# Shaping a minibinder for a NusG-like domain

Target, a NusG-like N-terminal domain-containing protein from Eubacteriales: MNQKYIEDCMEVRIPPRWYVMRTIKGKEQEAASLLDRRIDHTLWQSCRILKKQQLFRTQGSYLLSRKDMFPGYIFIYTEFSMELAEELKKSRKFPQLVGNQLDGLVPVEEADLYFLENVCGKNLGHDMGLSTVQVDGKGCVQSANGALKPYVGRIIRQRLRHRYVTAEVPLFNRCENVLFGIRMEGDPI

Starting minibinder, 93 residues: RRRRRLFRLIRFPPDSPEFRELRRLQAEILALLERLYRAARSRGQARKIARAIRKYKKLFRMQNRRRYYSVSEINELIRFLREVIRKLRRALA

Predicted starting complex, target first:
Amino acid sequence: MNQKYIEDCMEVRIPPRWYVMRTIKGKEQEAASLLDRRIDHTLWQSCRILKKQQLFRTQGSYLLSRKDMFPGYIFIYTEFSMELAEELKKSRKFPQLVGNQLDGLVPVEEADLYFLENVCGKNLGHDMGLSTVQVDGKGCVQSANGALKPYVGRIIRQRLRHRYVTAEVPLFNRCENVLFGIRMEGDPI
Amino acid sequence: RRRRRLFRLIRFPPDSPEFRELRRLQAEILALLERLYRAARSRGQARKIARAIRKYKKLFRMQNRRRYYSVSEINELIRFLREVIRKLRRALA
Repeated sequence: MNQKYIEDCMEVRIPPRWYVMRTIKGKEQEAASLLDRRIDHTLWQSCRILKKQQLFRTQGSYLLSRKDMFPGYIFIYTEFSMELAEELKKSRKFPQLVGNQLDGLVPVEEADLYFLENVCGKNLGHDMGLSTVQVDGKGCVQSANGALKPYVGRIIRQRLRHRYVTAEVPLFNRCENVLFGIRMEGDPI
Repeated sequence: RRRRRLFRLIRFPPDSPEFRELRRLQAEILALLERLYRAARSRGQARKIARAIRKYKKLFRMQNRRRYYSVSEINELIRFLREVIRKLRRALA
């Protein structure tokens, strides 16, 4: 009997992964705060509301703002998804959550996580930043740095004066129209 | 989106190939752990193995009650259980 392998098996550890929960739009922070207060932190490691940076044009200048990437969704990193789901069902109402709470934790698939980690960082801890674009003489985005870079060929709408573009991104087993905040090379940022 | 869900689970029926494999692996793990318990050389080792048996049984009950998985999630779980079996067989060798 090999003691090394016995000890390895005695720790029941499923690797943690990201899950998403659906909330009422605009109630994401309330849901996250309630999770933090009412659910034992041994059942989850991180909770994120994914944001993106976007510039707003006002009075001839641009102000940096933060927008929800996915309104109505919060992201939870846990190795105990089944225990967490049981606690969410047992606990007092989470009126900010929508749908069947037994099936309310949806794992983030590897392909989608690849995108999310590229734009929000490995722990989903950062906003998706502004993408710097290079525009040709006709006013079309020709290249980009940052989050938009792989999707320049998939741009379906550009609103340069409003400092955003929309591009098709393979997400959620389909192509999603994702709005990217952009900046120009000459912008003071 | 309005009623569109960005993230989806798939219902796996109890008789699906994935669920049958899951239950087969669970049964094998419990059988291997029972063999380790009988082969324990000390009370301390036996207690550790008994605790593991309880933890695996609890985990397996939760896995078997859950009806919705993603494809990647259930495949990852099967991979995890196969790794546990591999380690248990090495421990018995």

The target site offers nonpolar side chains near its N-terminus (M1, I6, C9, M10, V12, I14) and at M82, V106 and P107. It also includes aromatic Y5, Y73 and F172, and acidic E7, E83, E86 and E109. The starting binder has no reliably modelled position on this surface.

All structures here, and all gains, losses and ties, are computed rather than measured. Residues belong to the binder unless identified as the target's.

## Step 1

Y to H at position 68 with S to W at position 70 is predicted to be tolerated. W70 lies against target D103, V106 and P107 and hydrogen bonds to the backbone of target L105, while H68 finds no lasting partner. These contacts bring no clear gain, so the starting design stays.

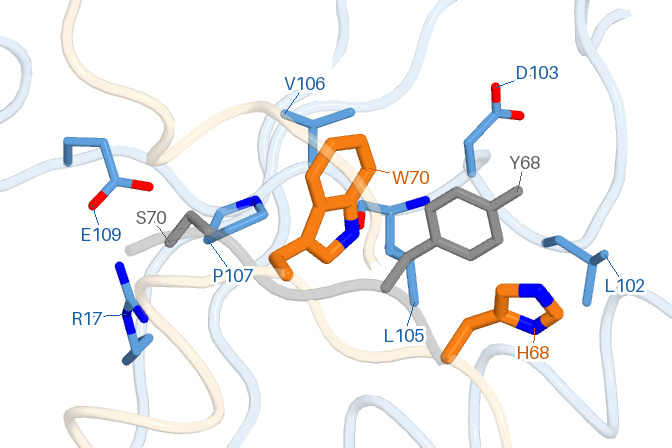
S to W at position 70 and Y to H at position 68, with old side chains gray, new ones orange, and target residues including D103, V106 and P107 blue. These views use one predicted model apiece and draw its polar contacts as dashes; the text counts only contacts that most of the models share.

## Step 2

K to W at position 55 with Y to I at position 69 ranks worse than the start and is dropped. Neither design can be placed reliably, so contacts cannot explain the decline.

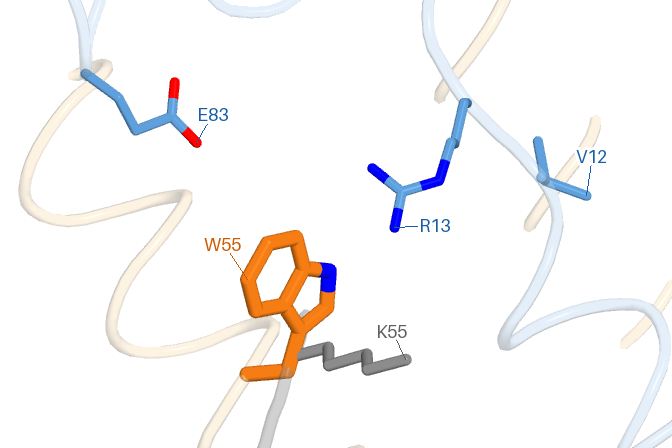
K to W at position 55, with target V12, R13 and E83.

## Step 3

With R to Q at position 90 and A to V at position 91, predicted affinity hardly moves. The larger valine meets target M1, Y5 and I6, while Q90 makes no consistent contact. The mutations may be individually neutral or may cancel, and the start is retained.

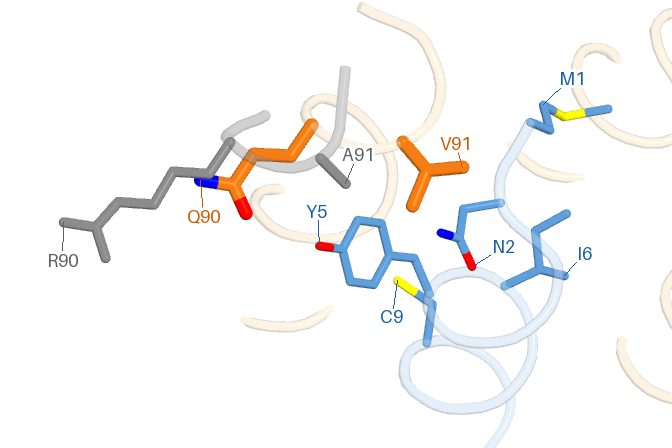
A to V at position 91 and R to Q at position 90, with target M1, Y5 and I6.

## Step 4

L to P at position 6 with R to K at position 65 ranks level with the start. The proline ring rests against target Y73 and F172, and K65 forms a salt bridge with target E86. Despite this compatible chemistry, the pair offers no clear advantage and is not kept.

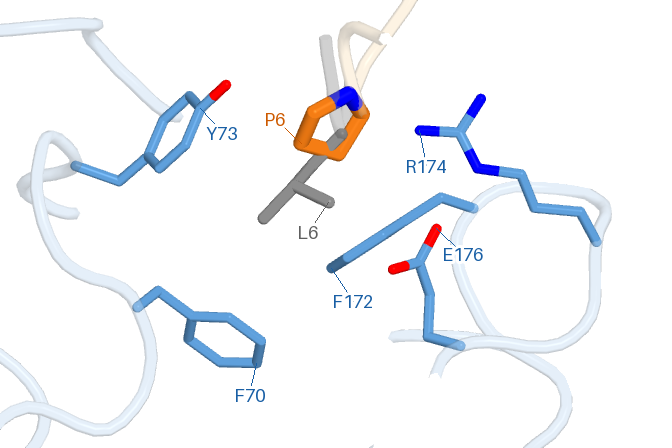
L to P at position 6, with target F70, Y73 and F172.

## Step 5

R to V at position 4 with A to S at position 39 is computed to be neutral. Removing a loop charge and adding a hydroxyl in helix 1 leaves the binder's placement uncertain. The start remains the best design so far.

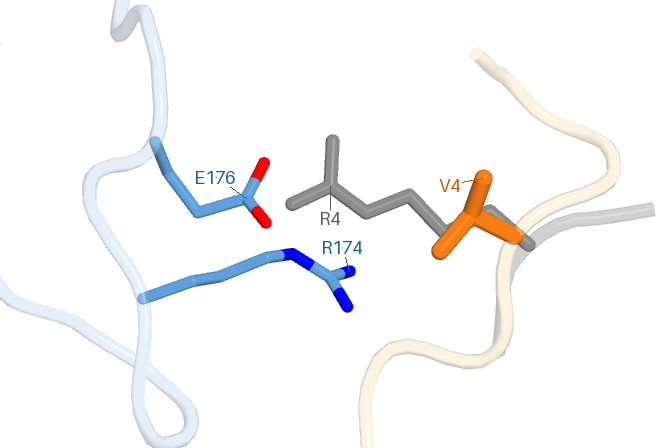
R to V at position 4, with target R174 and E176.

## Step 6

With F to G at position 7 and A to V at position 91, the binder is predicted to bind more tightly, and both mutations carry forward. It now has a defined placement: V91, in helix 3, sits against target M1 and Y5, while loop residue G7 grazes target V106 and F172.

Valine adds nonpolar surface, and glycine may let the loop settle by removing bulk. The same valine brings no gain in step 3, but its partner differs there, so neither mutation's share is isolated.

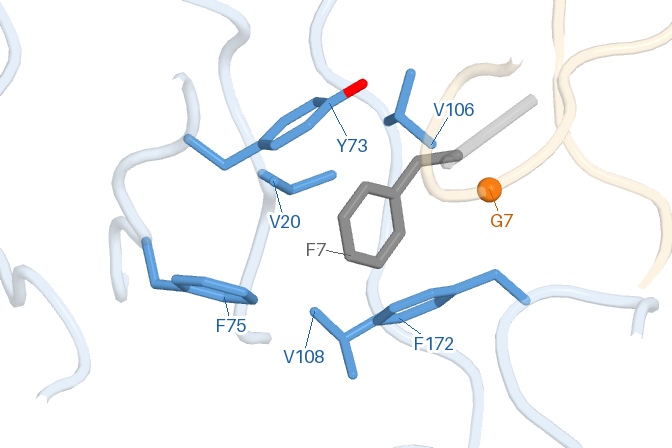
F to G at position 7, with target Y73, V106 and F172.

## Step 7

Y to F at position 56 with M to R at position 62 is predicted to be severely damaging and is rejected. Beforehand, these helix 2 residues both engage the target: Y56 touches its V12 and hydrogen bonds to its C9 backbone, while M62 lies against its M82, E83 and E86.

The variant has no dependable placement. Phenylalanine lacks the hydrogen-bonding hydroxyl, and arginine puts charge beside a target methionine; either could be responsible.

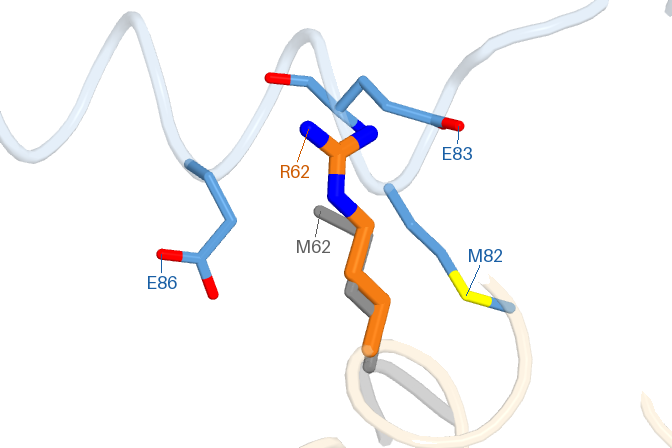
M to R at position 62, overlaid on the earlier design's pose, with target M82, E83 and E86.

## Step 8

L to E at position 36 with R to D at position 90 makes predicted affinity fall sharply, and the pair is discarded. L36, in helix 1, lightly touches target M10, and R90 rests on target Y5, whereas the variant's placement is unresolved. Carboxylates are costly to remove from water and plausibly suit neither the methionine nor the aromatic ring.

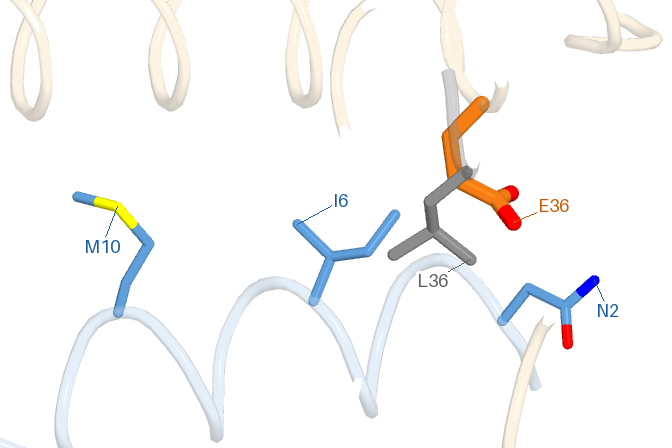
L to E at position 36, with target N2, I6 and M10.

## Step 9

K to L at position 87 with R to W at position 90 ranks far worse and is set aside. In the best design so far, K87 contacts target C9 and R90 contacts target Y5; the variant cannot be positioned with confidence. Long, flexible side chains may fit here better than branched or bulky ones, even when those are more hydrophobic.

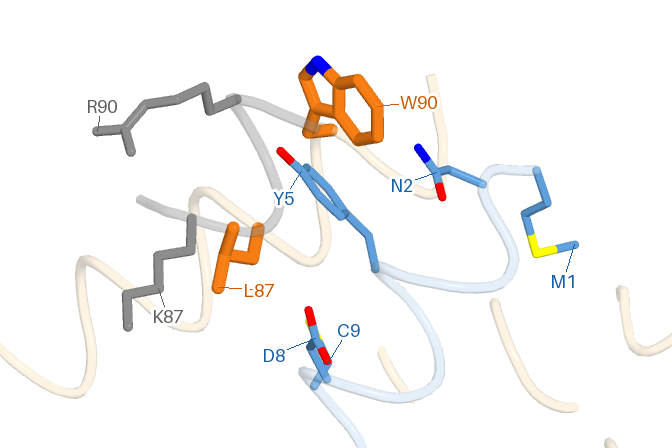
K to L at position 87 and R to W at position 90, with target Y5 and C9.

## Step 10

Q to W at position 45 with Y to V at position 68 is computed to be unfavorable and is not adopted. Q45 only skims target Q3 and I6, as Y68 does target L102 and D103. Such light contacts do not readily explain why the variant loses its defined placement.

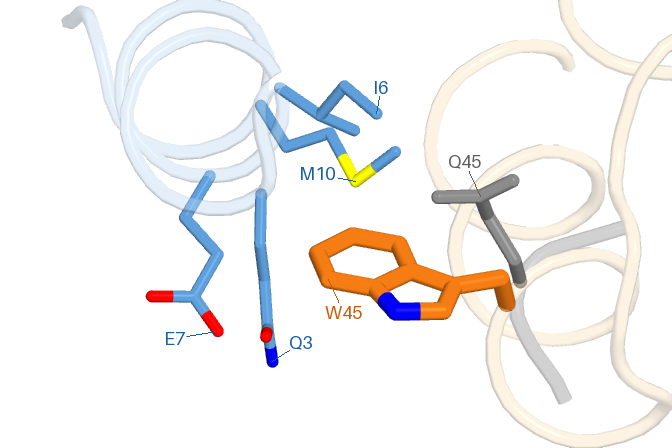
Q to W at position 45, with target Q3, I6 and E7.

## Step 11

M to L at position 62 with R to K at position 66 is predicted to be advantageous, giving a new best design so far. L62 keeps the contacts with target M82, E83 and E86. Loop residue K66 settles against target M82, which arginine only brushes.

Elsewhere, F80 and V84 gain contact with target V12, while L59 leaves target I14. A closer fit around target M82 and V12 may explain the pair's benefit.

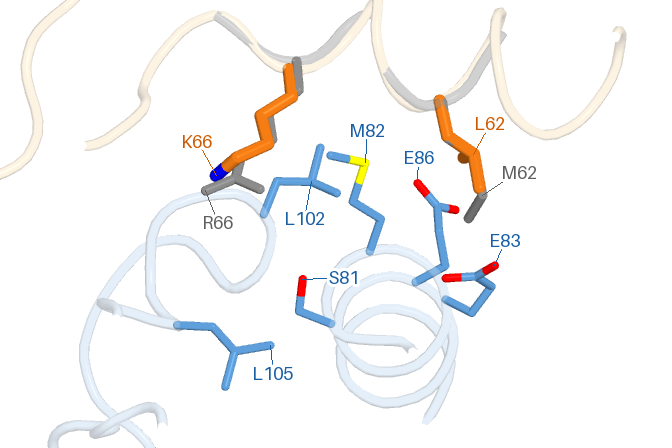
M to L at position 62 and R to K at position 66, with target M82, E83 and E86.

## Step 12

With L to K at position 62 and S to V at position 70, the binder is predicted to bind much more weakly, so neither mutation stays. L62 covers target M82, E83 and E86, while S70 touches target P107 and hydrogen bonds to target E109. The variant has no trustworthy placement.

As in step 7, a positive charge at position 62 may disrupt packing despite the nearby target glutamates. Valine's lack of a hydroxyl is another possible cause.

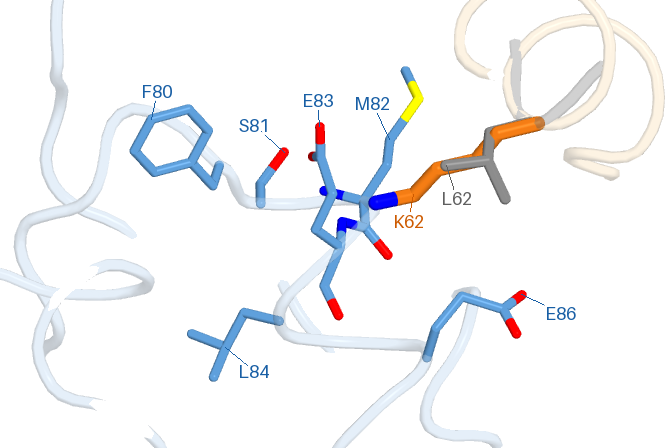
L to K at position 62, overlaid on the earlier design's pose, with target M82, E83 and E86.

## Step 13

After L to S at position 33 and K to I at position 48, predicted affinity rises, and both are kept. Position 33 grazes target M10 before and after. In helix 2, I48 trades lysine's salt bridge with target E7 for packing against target Q3 and E7.

L36 and Y56 now pack against target M10, and Y56 hydrogen bonds to its backbone, although L88 loses target C9. The added packing may outweigh the lost ion pair.

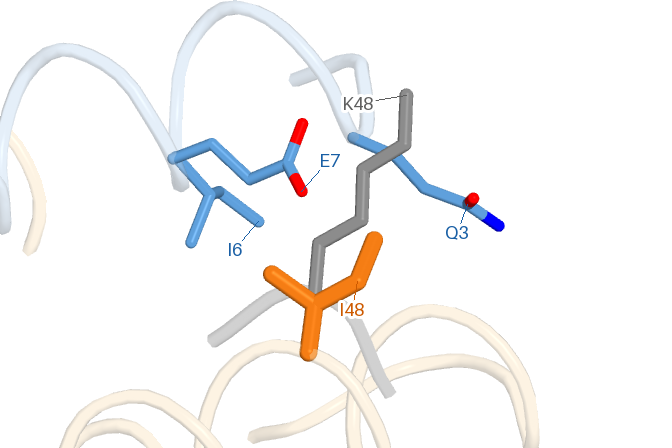
K to I at position 48, with target Q3, I6 and E7.

## Step 14

L to P at position 6 with I to L at position 10 ranks about the same and is not carried forward. L6 nestles among target V20, F70, Y73 and F172, whereas P6 merely brushes target V106 and F172. Position 10 has no steady partner either way.

S70 also loses its packing with target P107, but R4 is no longer near the like-charged target R174. Reduced repulsion might offset the lost contacts.

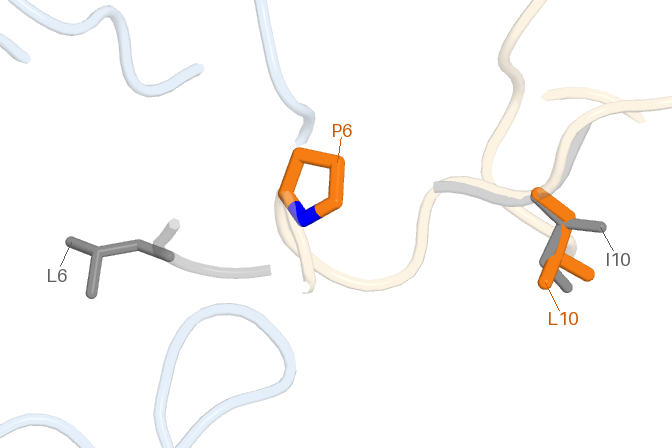
L to P at position 6 and I to L at position 10, with the old binder overlaid on the new pose and no target residue close enough to draw.

## Step 15

A to R at position 46 with L to I at position 77 is computed to be favorable, and both are retained. In helix 3, L77 scarcely reaches target I14 and M82, while I77 packs against target I14. L6 also gains a backbone hydrogen bond to target Y73.

Isoleucine's branching may fit better. Position 46 makes no persistent target contact as either residue, but an indirect contribution remains possible.

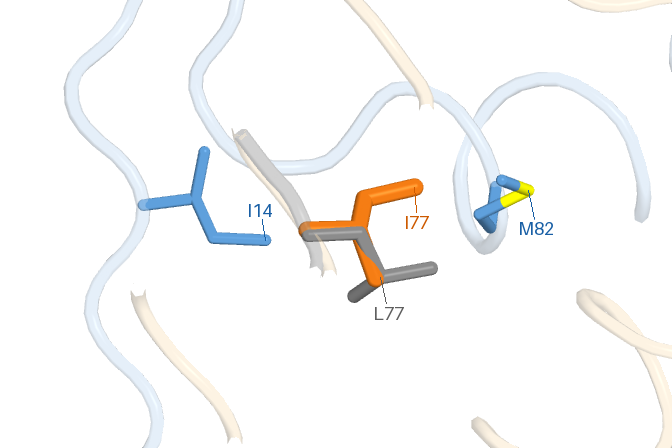
L to I at position 77, with target I14 and M82.

## Step 16

S to R at position 70 with F to I at position 80 is predicted to be strongly damaging and is rejected. S70 hydrogen bonds to target E109 and F80 covers target I14 and P15, but the variant has no well-defined placement. Isoleucine may not replace the ring's broad surface, or arginine may fit poorly where serine sits. Size alone is a doubtful explanation at position 70, since tryptophan is tolerated in step 1, albeit in a different background.

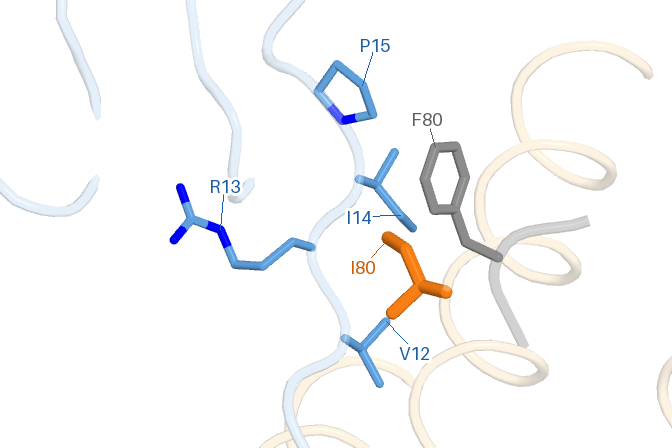
F to I at position 80, overlaid on the earlier design's pose, with target V12, I14 and P15.

## The final design

The best design overall comes from step 15: RRRRRLGRLIRFPPDSPEFRELRRLQAEILALSERLYRAARSRGQRRIIARAIRKYKKLFRLQNRKRYYSVSEINEIIRFLREVIRKLRRVLA

It carries G7, S33, R46, I48, L62, K66, I77 and V91, ranks far better than the start, and has a confidently predicted interface.

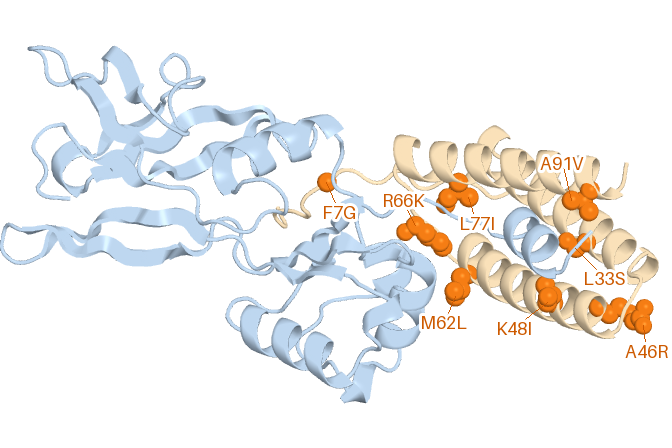
The final complex, with the target pale blue, the binder pale orange, and side chains that differ from the start as orange spheres.

## What this target wants

The predictions favor nonpolar packing along the target's N-terminal stretch. L36, I49, A52 and L88 gather around target M10, where Y56 adds a hydrogen bond to the backbone. I77, F80, L81 and V84 cover target V12, I14 and P15. Branched I48 meets target Q3 and E7, and V91 meets target M1, Y5 and C9.

Around target M82, they favor uncharged leucine at position 62, supported by L59, K66 and Y69. Polar residues complete the interface: S70 and S72 hydrogen bond to target E109, and E76 pairs with target R17. Binder positions 4 to 6 hold target Y73 through their backbone, beside a glycine at position 7.

The predictions argue against positive charge at position 62, acids at 36 and 90, leucine at 87 with tryptophan at 90, and removing the Y56 or S70 hydroxyl or the F80 ring from the established interface. Because the mutations come in pairs, each single-position preference remains an inference.